Sequence edits to a minibinder against a YdhG-like domain-containing protein

The target is a YdhG-like domain-containing protein with this sequence: MNKESVAKTIDEYIARFPDEIAIRLQKVRETIRGVAPDAEEGISYQIPVFKLHGPMVYFAGYRTHIGFYPTSSGIERFKEELSEFKIGRGTVRFPLNKEIPYDLIARITAFRYAENIAKKKQ

The starting minibinder has this sequence: EIILAELRMNFKEYKKLVKAVGKNKDVPDEVKKSMKEFVDIFPYELSDDSIVHVTFYIDEDGNERVRIYPN

Predicted starting complex, target first:
């Protein structure tokens, strides 16, 4: 017996959140999809992932923030623009009491997209 | 798929397991990579007492894999 089934799609994942968080998660998803329309979306570690020749970016919803995981290279490349946020090696937190920086997410995603494309060619 | 082990541990113990697995030459690199990546994804969302579920298994192609998720 499984209690609630684990979310298997990003649609299922987002549907489990309150509307005010779900709206922002959906916009993050659409931002990433717009930059990388050929990336495959899915679930890993029970959170959303977009893959293009391996993982490209992850994101997750929490009660007070959205976690965005563009890997360590994405964090390093954009470290100055991310300085106002709480960052780790490969992750950044975007508080829900501020506007989510969708344009920054798009630019970081474009960097990761290009990185993964370049690795495939080599 | 063939289940090799199903483990439930706190995040402190999980981080120790990641180090031990990293030293084990018989563990595939892809498994090691996944286990380390989990730590980098959740550094602020999990405390040392948070529960982590880990399943080591052999997939249908015969490859060793790992499935990891927080409680």
């Amino acid at each position: 017996m499984n209690k609630e089934s684990v979310a298997k799609t990003i649609d299922e994942y987002i549907a489990r959140f309150p509307d005010e968080i779900a709206i922002r998660l959906q916009k993050v998803r659409e931002t990433i999809r717009g930059v990388a329309p050929d990336a495959e979306e899915g679930i890993s570690y029970q959170i959303p992932v977009f893959k293009l020749h391996g993982p490209m970016v992850y994101f997750a919803g929490y009660r007070t923030h959205i976690g965005f995981y563009p890997t360590s290279s994405g964090i390093e490349r954009f470290k100055e623009e991310l300085s106002e946020f709480k960052i780790g090696r490969g992750t950044v937190r975007f508080p829900l009491n501020k506007e989510i920086p969708y344009d920054l997410i798009a630019r970081i995603t474009a960097f990761r997209y290009a990185e993964n494309i370049a690795k495939k060619k080599q | 798929e063939i289940i090799l082990a199903e483990l439930r541990m706190n995040f402190k113990e999980y981080k120790k397991l990641v180090k031990a697995v990293g030293k084990n030459k018989d563990v595939p690199d892809e498994v090691k990579k996944s286990m380390k990546e989990f730590v980098d994804i959740f550094p602020y969302e999990l405390s040392d007492d948070s529960i982590v579920h880990v399943t080591f298994y052999i997939d249908e192609d015969g490859n060793e894999r790992v499935r990891i998720y927080p409680n």

All structures and effects on binding described here come from computational prediction, and none has been measured.

The first variant combines S34W and I41F in the binder's second helix and is predicted to destabilize the complex greatly. In the parent sequence, Ser34 hydrogen-bonds through its backbone to target Tyr45, while Ile41 nestles among target Tyr45, Tyr58 and Tyr69. The variant has no reliable bound pose. The larger aromatic side chains may crowd these tyrosines, though either edit could be responsible, and neither is kept.

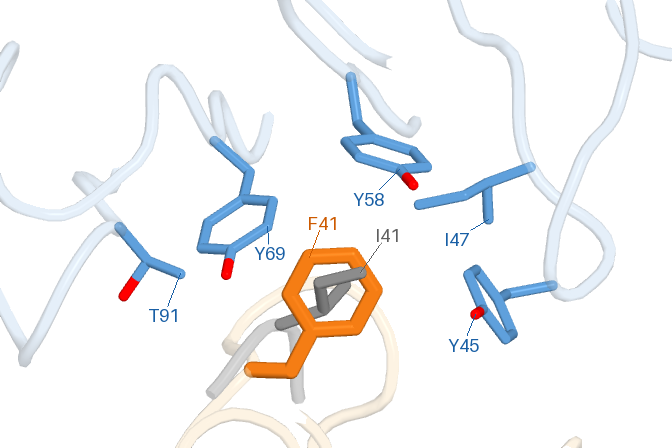
I41F near target Tyr45, Tyr58 and Tyr69, with the old side chain gray, the new one orange and target residues blue. Dashes in these pictures mark polar contacts in a single prediction; the text counts only contacts that most of the models share.

Pairing E37D with Y44V in the same helix is also predicted to destabilize the complex severely. Binder Glu37 originally hydrogen-bonds to target Tyr45 and Tyr58. Binder Tyr44 lies against target Lys86, Ile87, Gly88, Thr91 and Arg93, bonding to the Ile87 backbone. Both replacements are shorter, and valine suits helices poorly, but without a dependable pose the cause stays open.

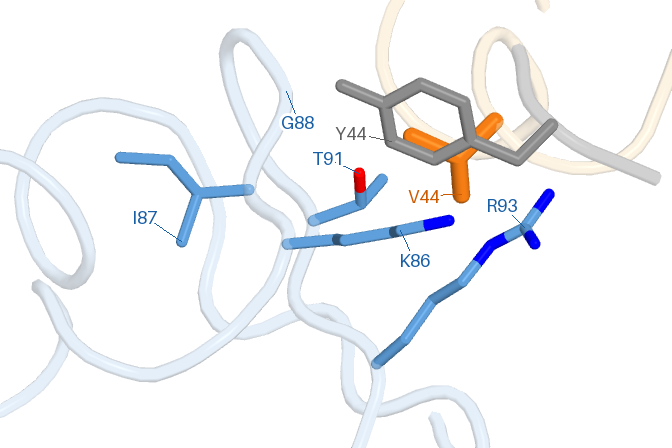
Y44V beside target Lys86, Ile87, Gly88, Thr91 and Arg93.

Y69R, in the binder's third strand, brings a large predicted destabilization on its own. Binder Tyr69 rests against target Gln46, and with arginine there the binder cannot be placed with confidence. A flat ring may serve this contact better than a flexible, charged chain.

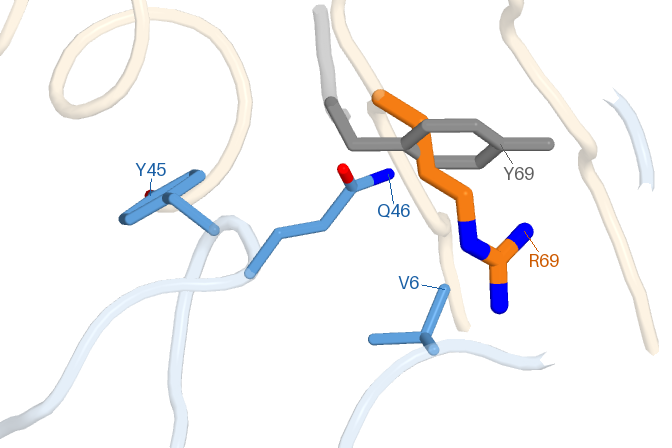
Y69R with target Val6, Tyr45 and Gln46.

The second-helix edits F38V and E45N together are predicted to destabilize the complex sharply. In the parent sequence, Phe38 touches target Tyr45, and Glu45 leans on target Tyr62 while hydrogen-bonding to target His65. The variant's contacts are uncertain. Losing the aromatic surface, the negative charge or both could account for the result.

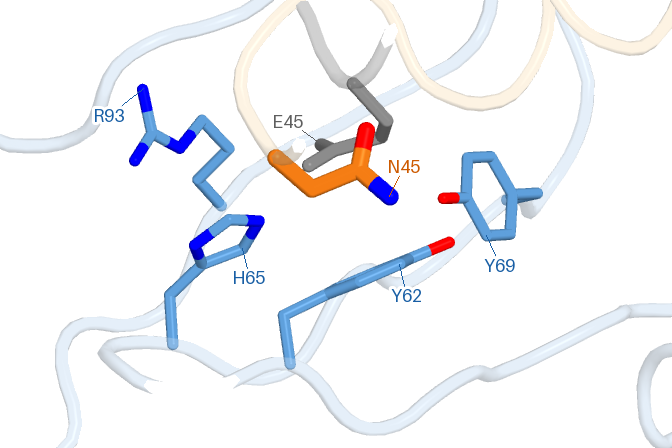
E45N among target Tyr62, His65, Tyr69 and Arg93.

With E37V and I41Y, the complex is predicted to be far less stable. Both original binder residues meet target Tyr45 and Tyr58. Valine cannot make glutamate's side-chain hydrogen bonds, and tyrosine may be too large for isoleucine's space, but no trustworthy pose is available to test either idea.

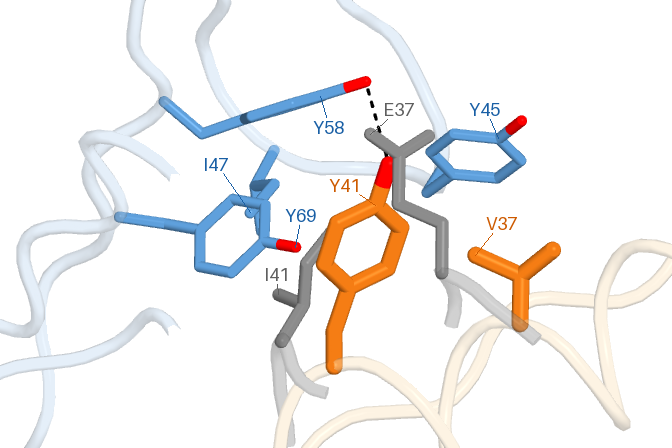
I41Y and E37V beside target Tyr45, Ile47, Tyr58 and Tyr69.

E45R alone is predicted to destabilize the complex heavily. It removes the binder carboxylate that bonds to target His65, and no clear binding mode remains. Target Arg93 is nearby, so a long, positive side chain probably suits this site poorly.

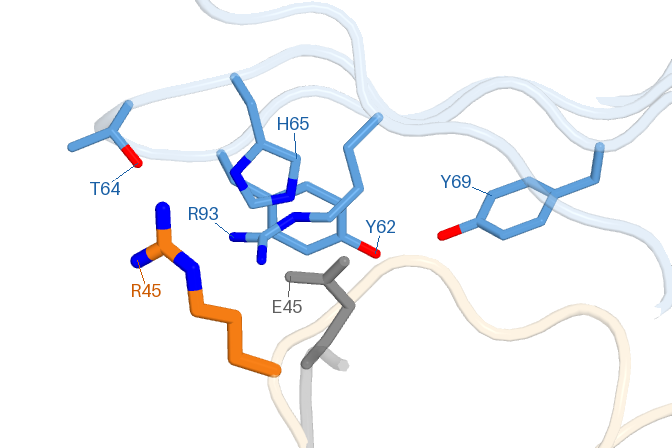
E45R laid onto the earlier design's pose, near target Tyr62, His65 and Arg93.

A variant carrying E37G and E45A is likewise expected to destabilize the complex greatly. It strips away the binder side chains that hydrogen-bond to target Tyr45, Tyr58 and His65, and its placement is unresolved. Glycine may also loosen the helix, and the two edits' contributions cannot be separated.

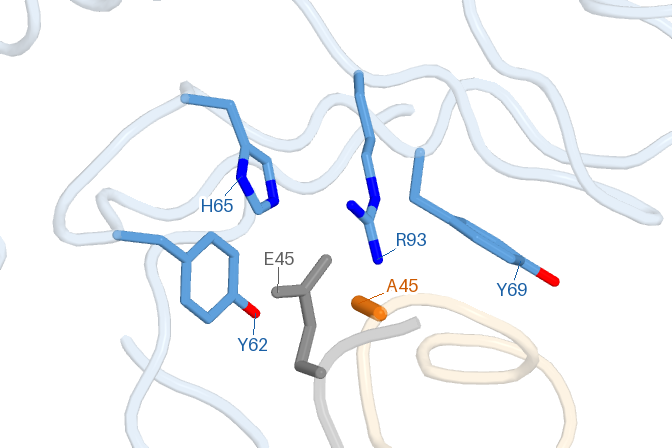
E45A with target Tyr62, His65, Tyr69 and Arg93.

Combining E45R with the third-strand edit I68R gives another large predicted destabilization. Binder Ile68 normally offers a nonpolar surface to target Tyr45, and the variant yields no credible pose. Since E45R does such damage alone, this says little about arginine at binder position 68. The starting design remains the parent sequence.

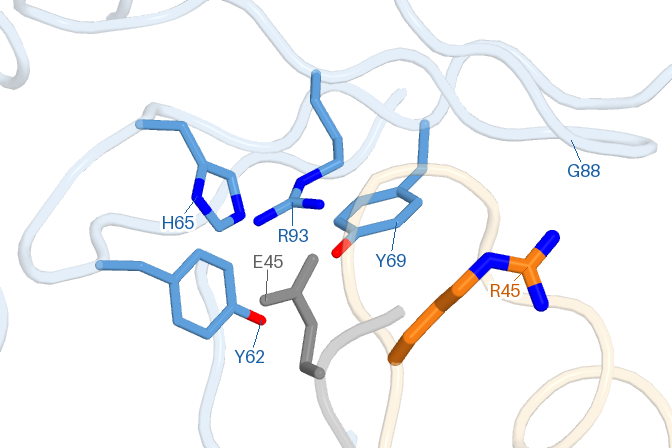
E45R in the double variant, laid onto the earlier design's pose near target Tyr62, His65 and Arg93.

Y44L with E45D leaves predicted stability about unchanged. Binder Leu44 covers the same target residues as the tyrosine, trading the hydrogen bond to target Ile87 for one from its own backbone to target Arg93. Binder Asp45 hydrogen-bonds to target Tyr62 and His65 and forms a salt bridge with Arg93, while binder Asp40 loses its salt bridge to target Arg89. Gains and losses may cancel, and the variant is not adopted.

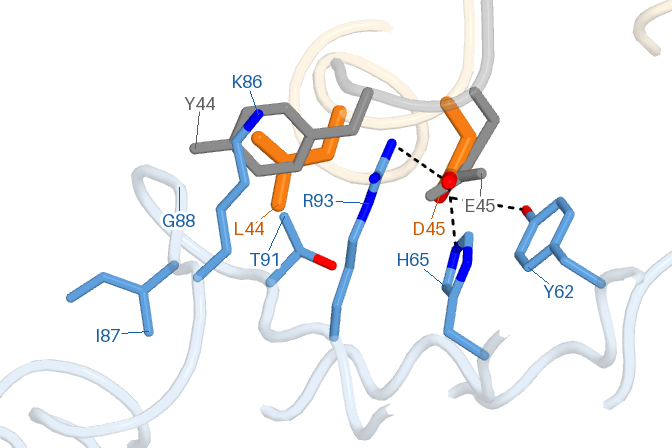
Y44L and E45D with target Tyr62, His65, Ile87, Thr91 and Arg93.

Y44L with N71Q, at the binder's C-terminus, is predicted to stabilize the complex greatly. Binder Leu44 again fits against target Lys86, Ile87, Gly88, Thr91 and Arg93, with its backbone bonded to Arg93. Neither asparagine nor glutamine at binder position 71 makes a lasting target contact. A better fit of the compact, helix-friendly leucine is plausible, but neither edit is tested alone. Both enter the parent sequence.

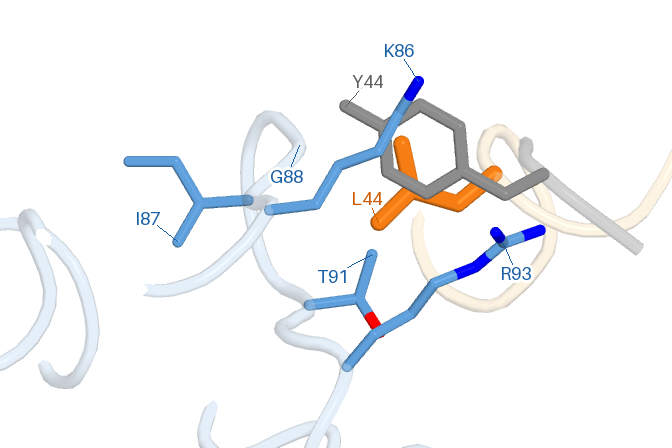
Y44L against target Lys86, Ile87, Gly88, Thr91 and Arg93.

On this new parent sequence, I68L makes no appreciable difference to predicted stability. Leucine touches target Tyr45 as isoleucine does, suggesting that this strand position accepts either nonpolar shape. Isoleucine stays.

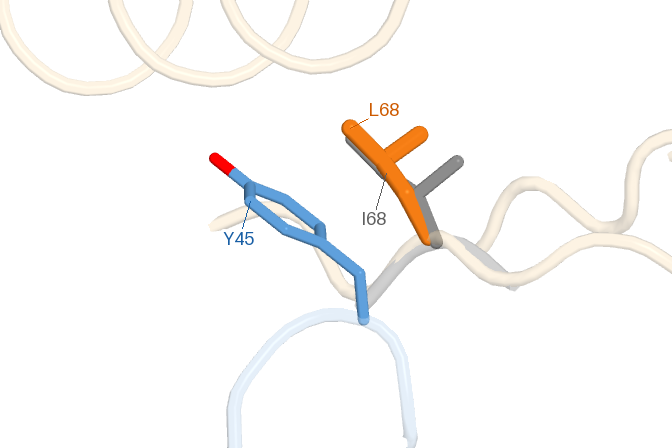
I68L next to target Tyr45.

P43E, in the second helix, is predicted to stabilize the complex by a wide margin. Binder Pro43 sits against target Thr91, whereas Glu43 forms a salt bridge with target Arg89 and hydrogen-bonds to its backbone. Binder Leu44 stops packing against target Arg93, apparently at an affordable cost. The gain may come from the new polar contacts, from relieving the helix of a proline, or from both. The edit is carried forward.

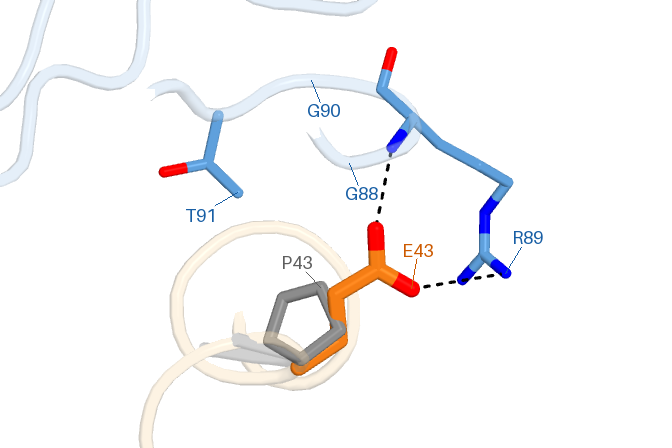
P43E beside target Gly88, Arg89, Gly90 and Thr91.

Introducing E37P and I41H is predicted to destabilize the complex severely. In the parent sequence, Glu37 and Ile41 both contact target Tyr45, Tyr58 and Tyr69, whereas the variant has no well-defined pose. Proline may distort the helix, and polar histidine may sit poorly among the rings. Both edits are dropped.

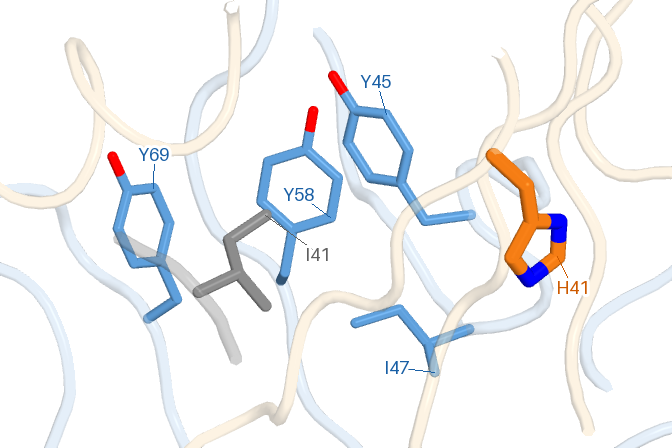
I41H laid onto the earlier design's pose, among target Tyr45, Ile47, Tyr58 and Tyr69.

E37N by itself is roughly neutral for predicted stability and is not retained. Binder Asn37 gives up glutamate's packing and its hydrogen bonds to target Tyr45 and Tyr58, bonding to target Tyr69 instead. Either the new bond compensates, or the original contacts contribute less than their appearance suggests.

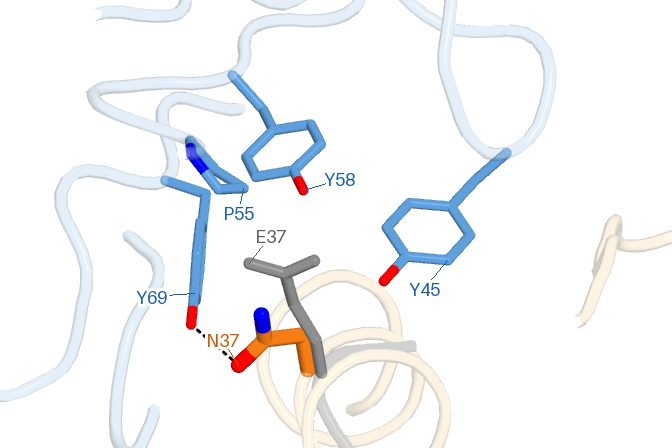
E37N near target Tyr45, Pro55, Tyr58 and Tyr69.

The first-strand edit E6R, together with E37D, is also predicted to leave the complex about as stable as before. Binder position 6 has no persistent target contact with either residue, and binder Asp37 only grazes target Tyr45 and Tyr69. Unless E6R compensates indirectly, the contacts of Glu37 seem dispensable in this parent sequence, which stays unchanged. That casts suspicion on Y44V in the earlier pairing with E37D, although the background differs.

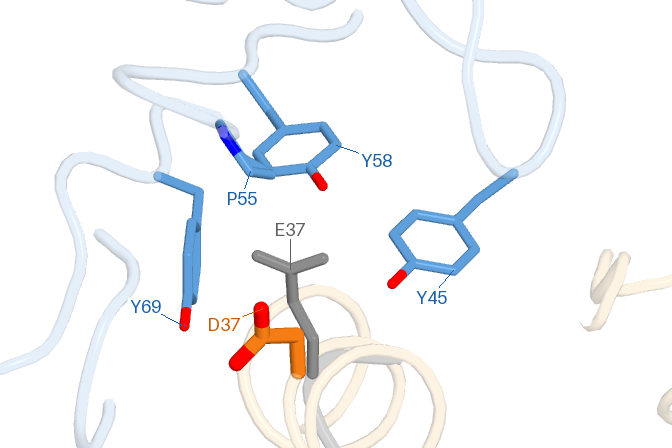
E37D near target Tyr45, Pro55, Tyr58 and Tyr69.

A large predicted destabilization follows from D40I, in the second helix. Binder Asp40 rests on target Tyr69 and pairs with target Arg89, and the isoleucine variant has no convincing pose. The site probably prefers a small polar or acidic residue. The salt bridge may not be the whole explanation, since the variant with Y44L and E45D loses it without a net penalty.

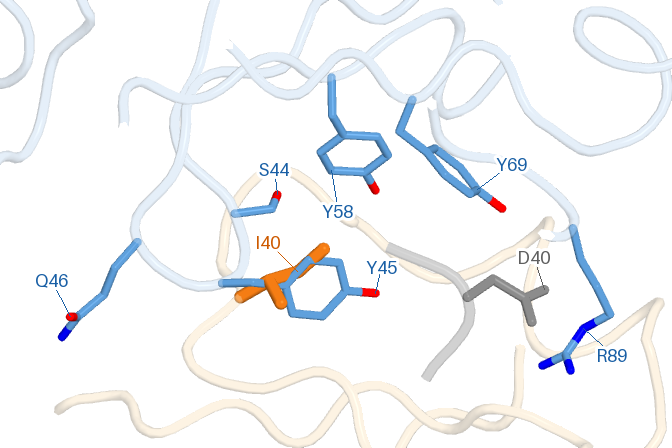
D40I laid onto the earlier design's pose, near target Tyr45, Tyr58, Tyr69 and Arg89.

Y14F, in the first helix, combined with I68Q is predicted to destabilize the complex, though less drastically. Binder position 14 makes no regular target contact before or after. Binder Gln68 still touches target Tyr45, binder Ser34 gains a hydrogen bond to that tyrosine, and binder Glu43 gains contact with target Gly88. These contacts do not explain the decline. Glutamine may be a poorer partner for the ring, or either edit may disturb the binder's fold. Neither is kept.

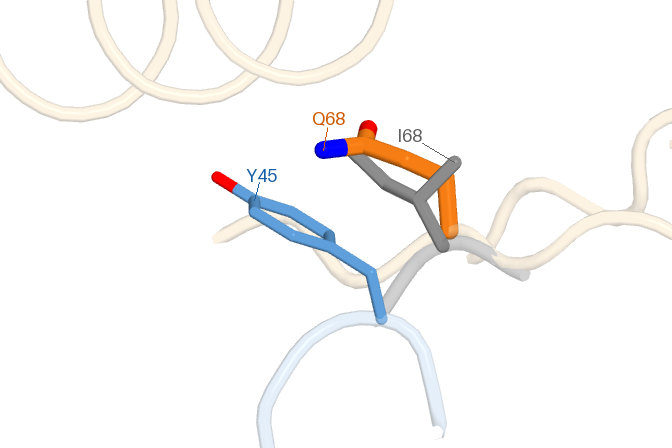
I68Q next to target Tyr45.

Predicted stability holds about level with E43W, so glutamate stays. Binder Trp43 lies against target Gly88 and Arg89 in place of the salt bridge and hydrogen bond. Binder Asp40 adds packing against target Arg89, and binder Leu44 exchanges packing against target Gly88 for Arg93. Since such different side chains perform alike, the earlier gain at position 43 may owe much to removing proline.

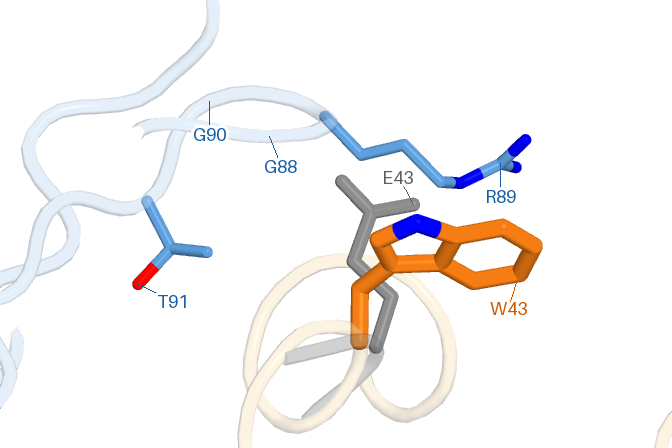
E43W beside target Gly88, Arg89, Gly90 and Thr91.

F42W and E45N, both in the second helix, are predicted to destabilize the complex strongly and are discarded. Binder Phe42 contacts target Tyr45 and Ile47, whereas Trp42 keeps Ile47 but leaves Tyr45 for target Tyr62. Binder Asn45 still touches target Tyr62 and bonds to His65, but no longer packs against that histidine, and a hydrogen bond replaces the salt bridge to target Arg93. The shifted ring, the lost charge or both could be responsible.

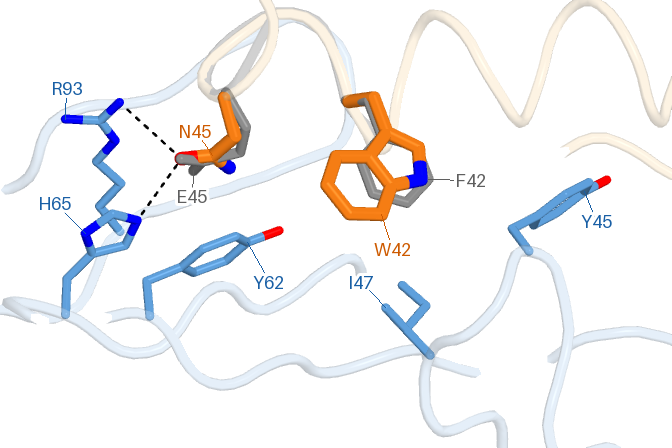
E45N and F42W with target Tyr45, Ile47, Tyr62, His65 and Arg93.

The best design carries P43E, Y44L and N71Q. It has a confidently modelled interface and is predicted to form a far more stable complex than the starting design. Its sequence is: EIILAELRMNFKEYKKLVKAVGKNKDVPDEVKKSMKEFVDIFELELSDDSIVHVTFYIDEDGNERVRIYPQ

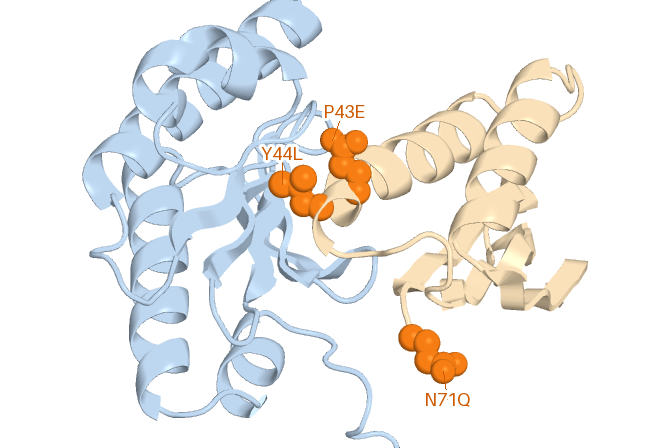
The whole final complex, with the target pale blue, the binder pale orange and side chains that differ from the start as orange spheres.

The predictions favor a binder whose second helix presents a nonpolar face to the target's tyrosines. Binder Phe38, Ile41 and Phe42 gather around target Tyr45, with Ile41 also reaching target Tyr58 and Tyr69, and Phe42 reaching target Ile47. Every variant that alters these binder residues fares much worse, although each carries a second edit. From the third strand, isoleucine or leucine suits binder position 68, and tyrosine is strongly preferred to arginine at binder position 69, against target Gln46.

Near the target's arginines, the predictions favor acidic side chains: binder Asp40 facing target Arg89, and binder Glu45 facing target His65 and Arg93. Aspartate at position 45 keeps similar contacts but is not shown to be equally good. Along the target loop from Lys86 to Thr91, the favored binder has leucine at position 44, whose benefit appears only alongside N71Q, and glutamate or tryptophan at position 43. Binder position 37 is more forgiving than its contacts imply, accepting asparagine or aspartate in the improved design.

The clearest binder choices to avoid are proline at 43, isoleucine at 40 and arginine at 45 or 69. Paired edits also suggest avoiding rings at 41, tryptophan at 34 or 42, glycine, proline or valine at 37, valine at 38 or 44, glutamine at 68, and any loss of the negative charge at 45.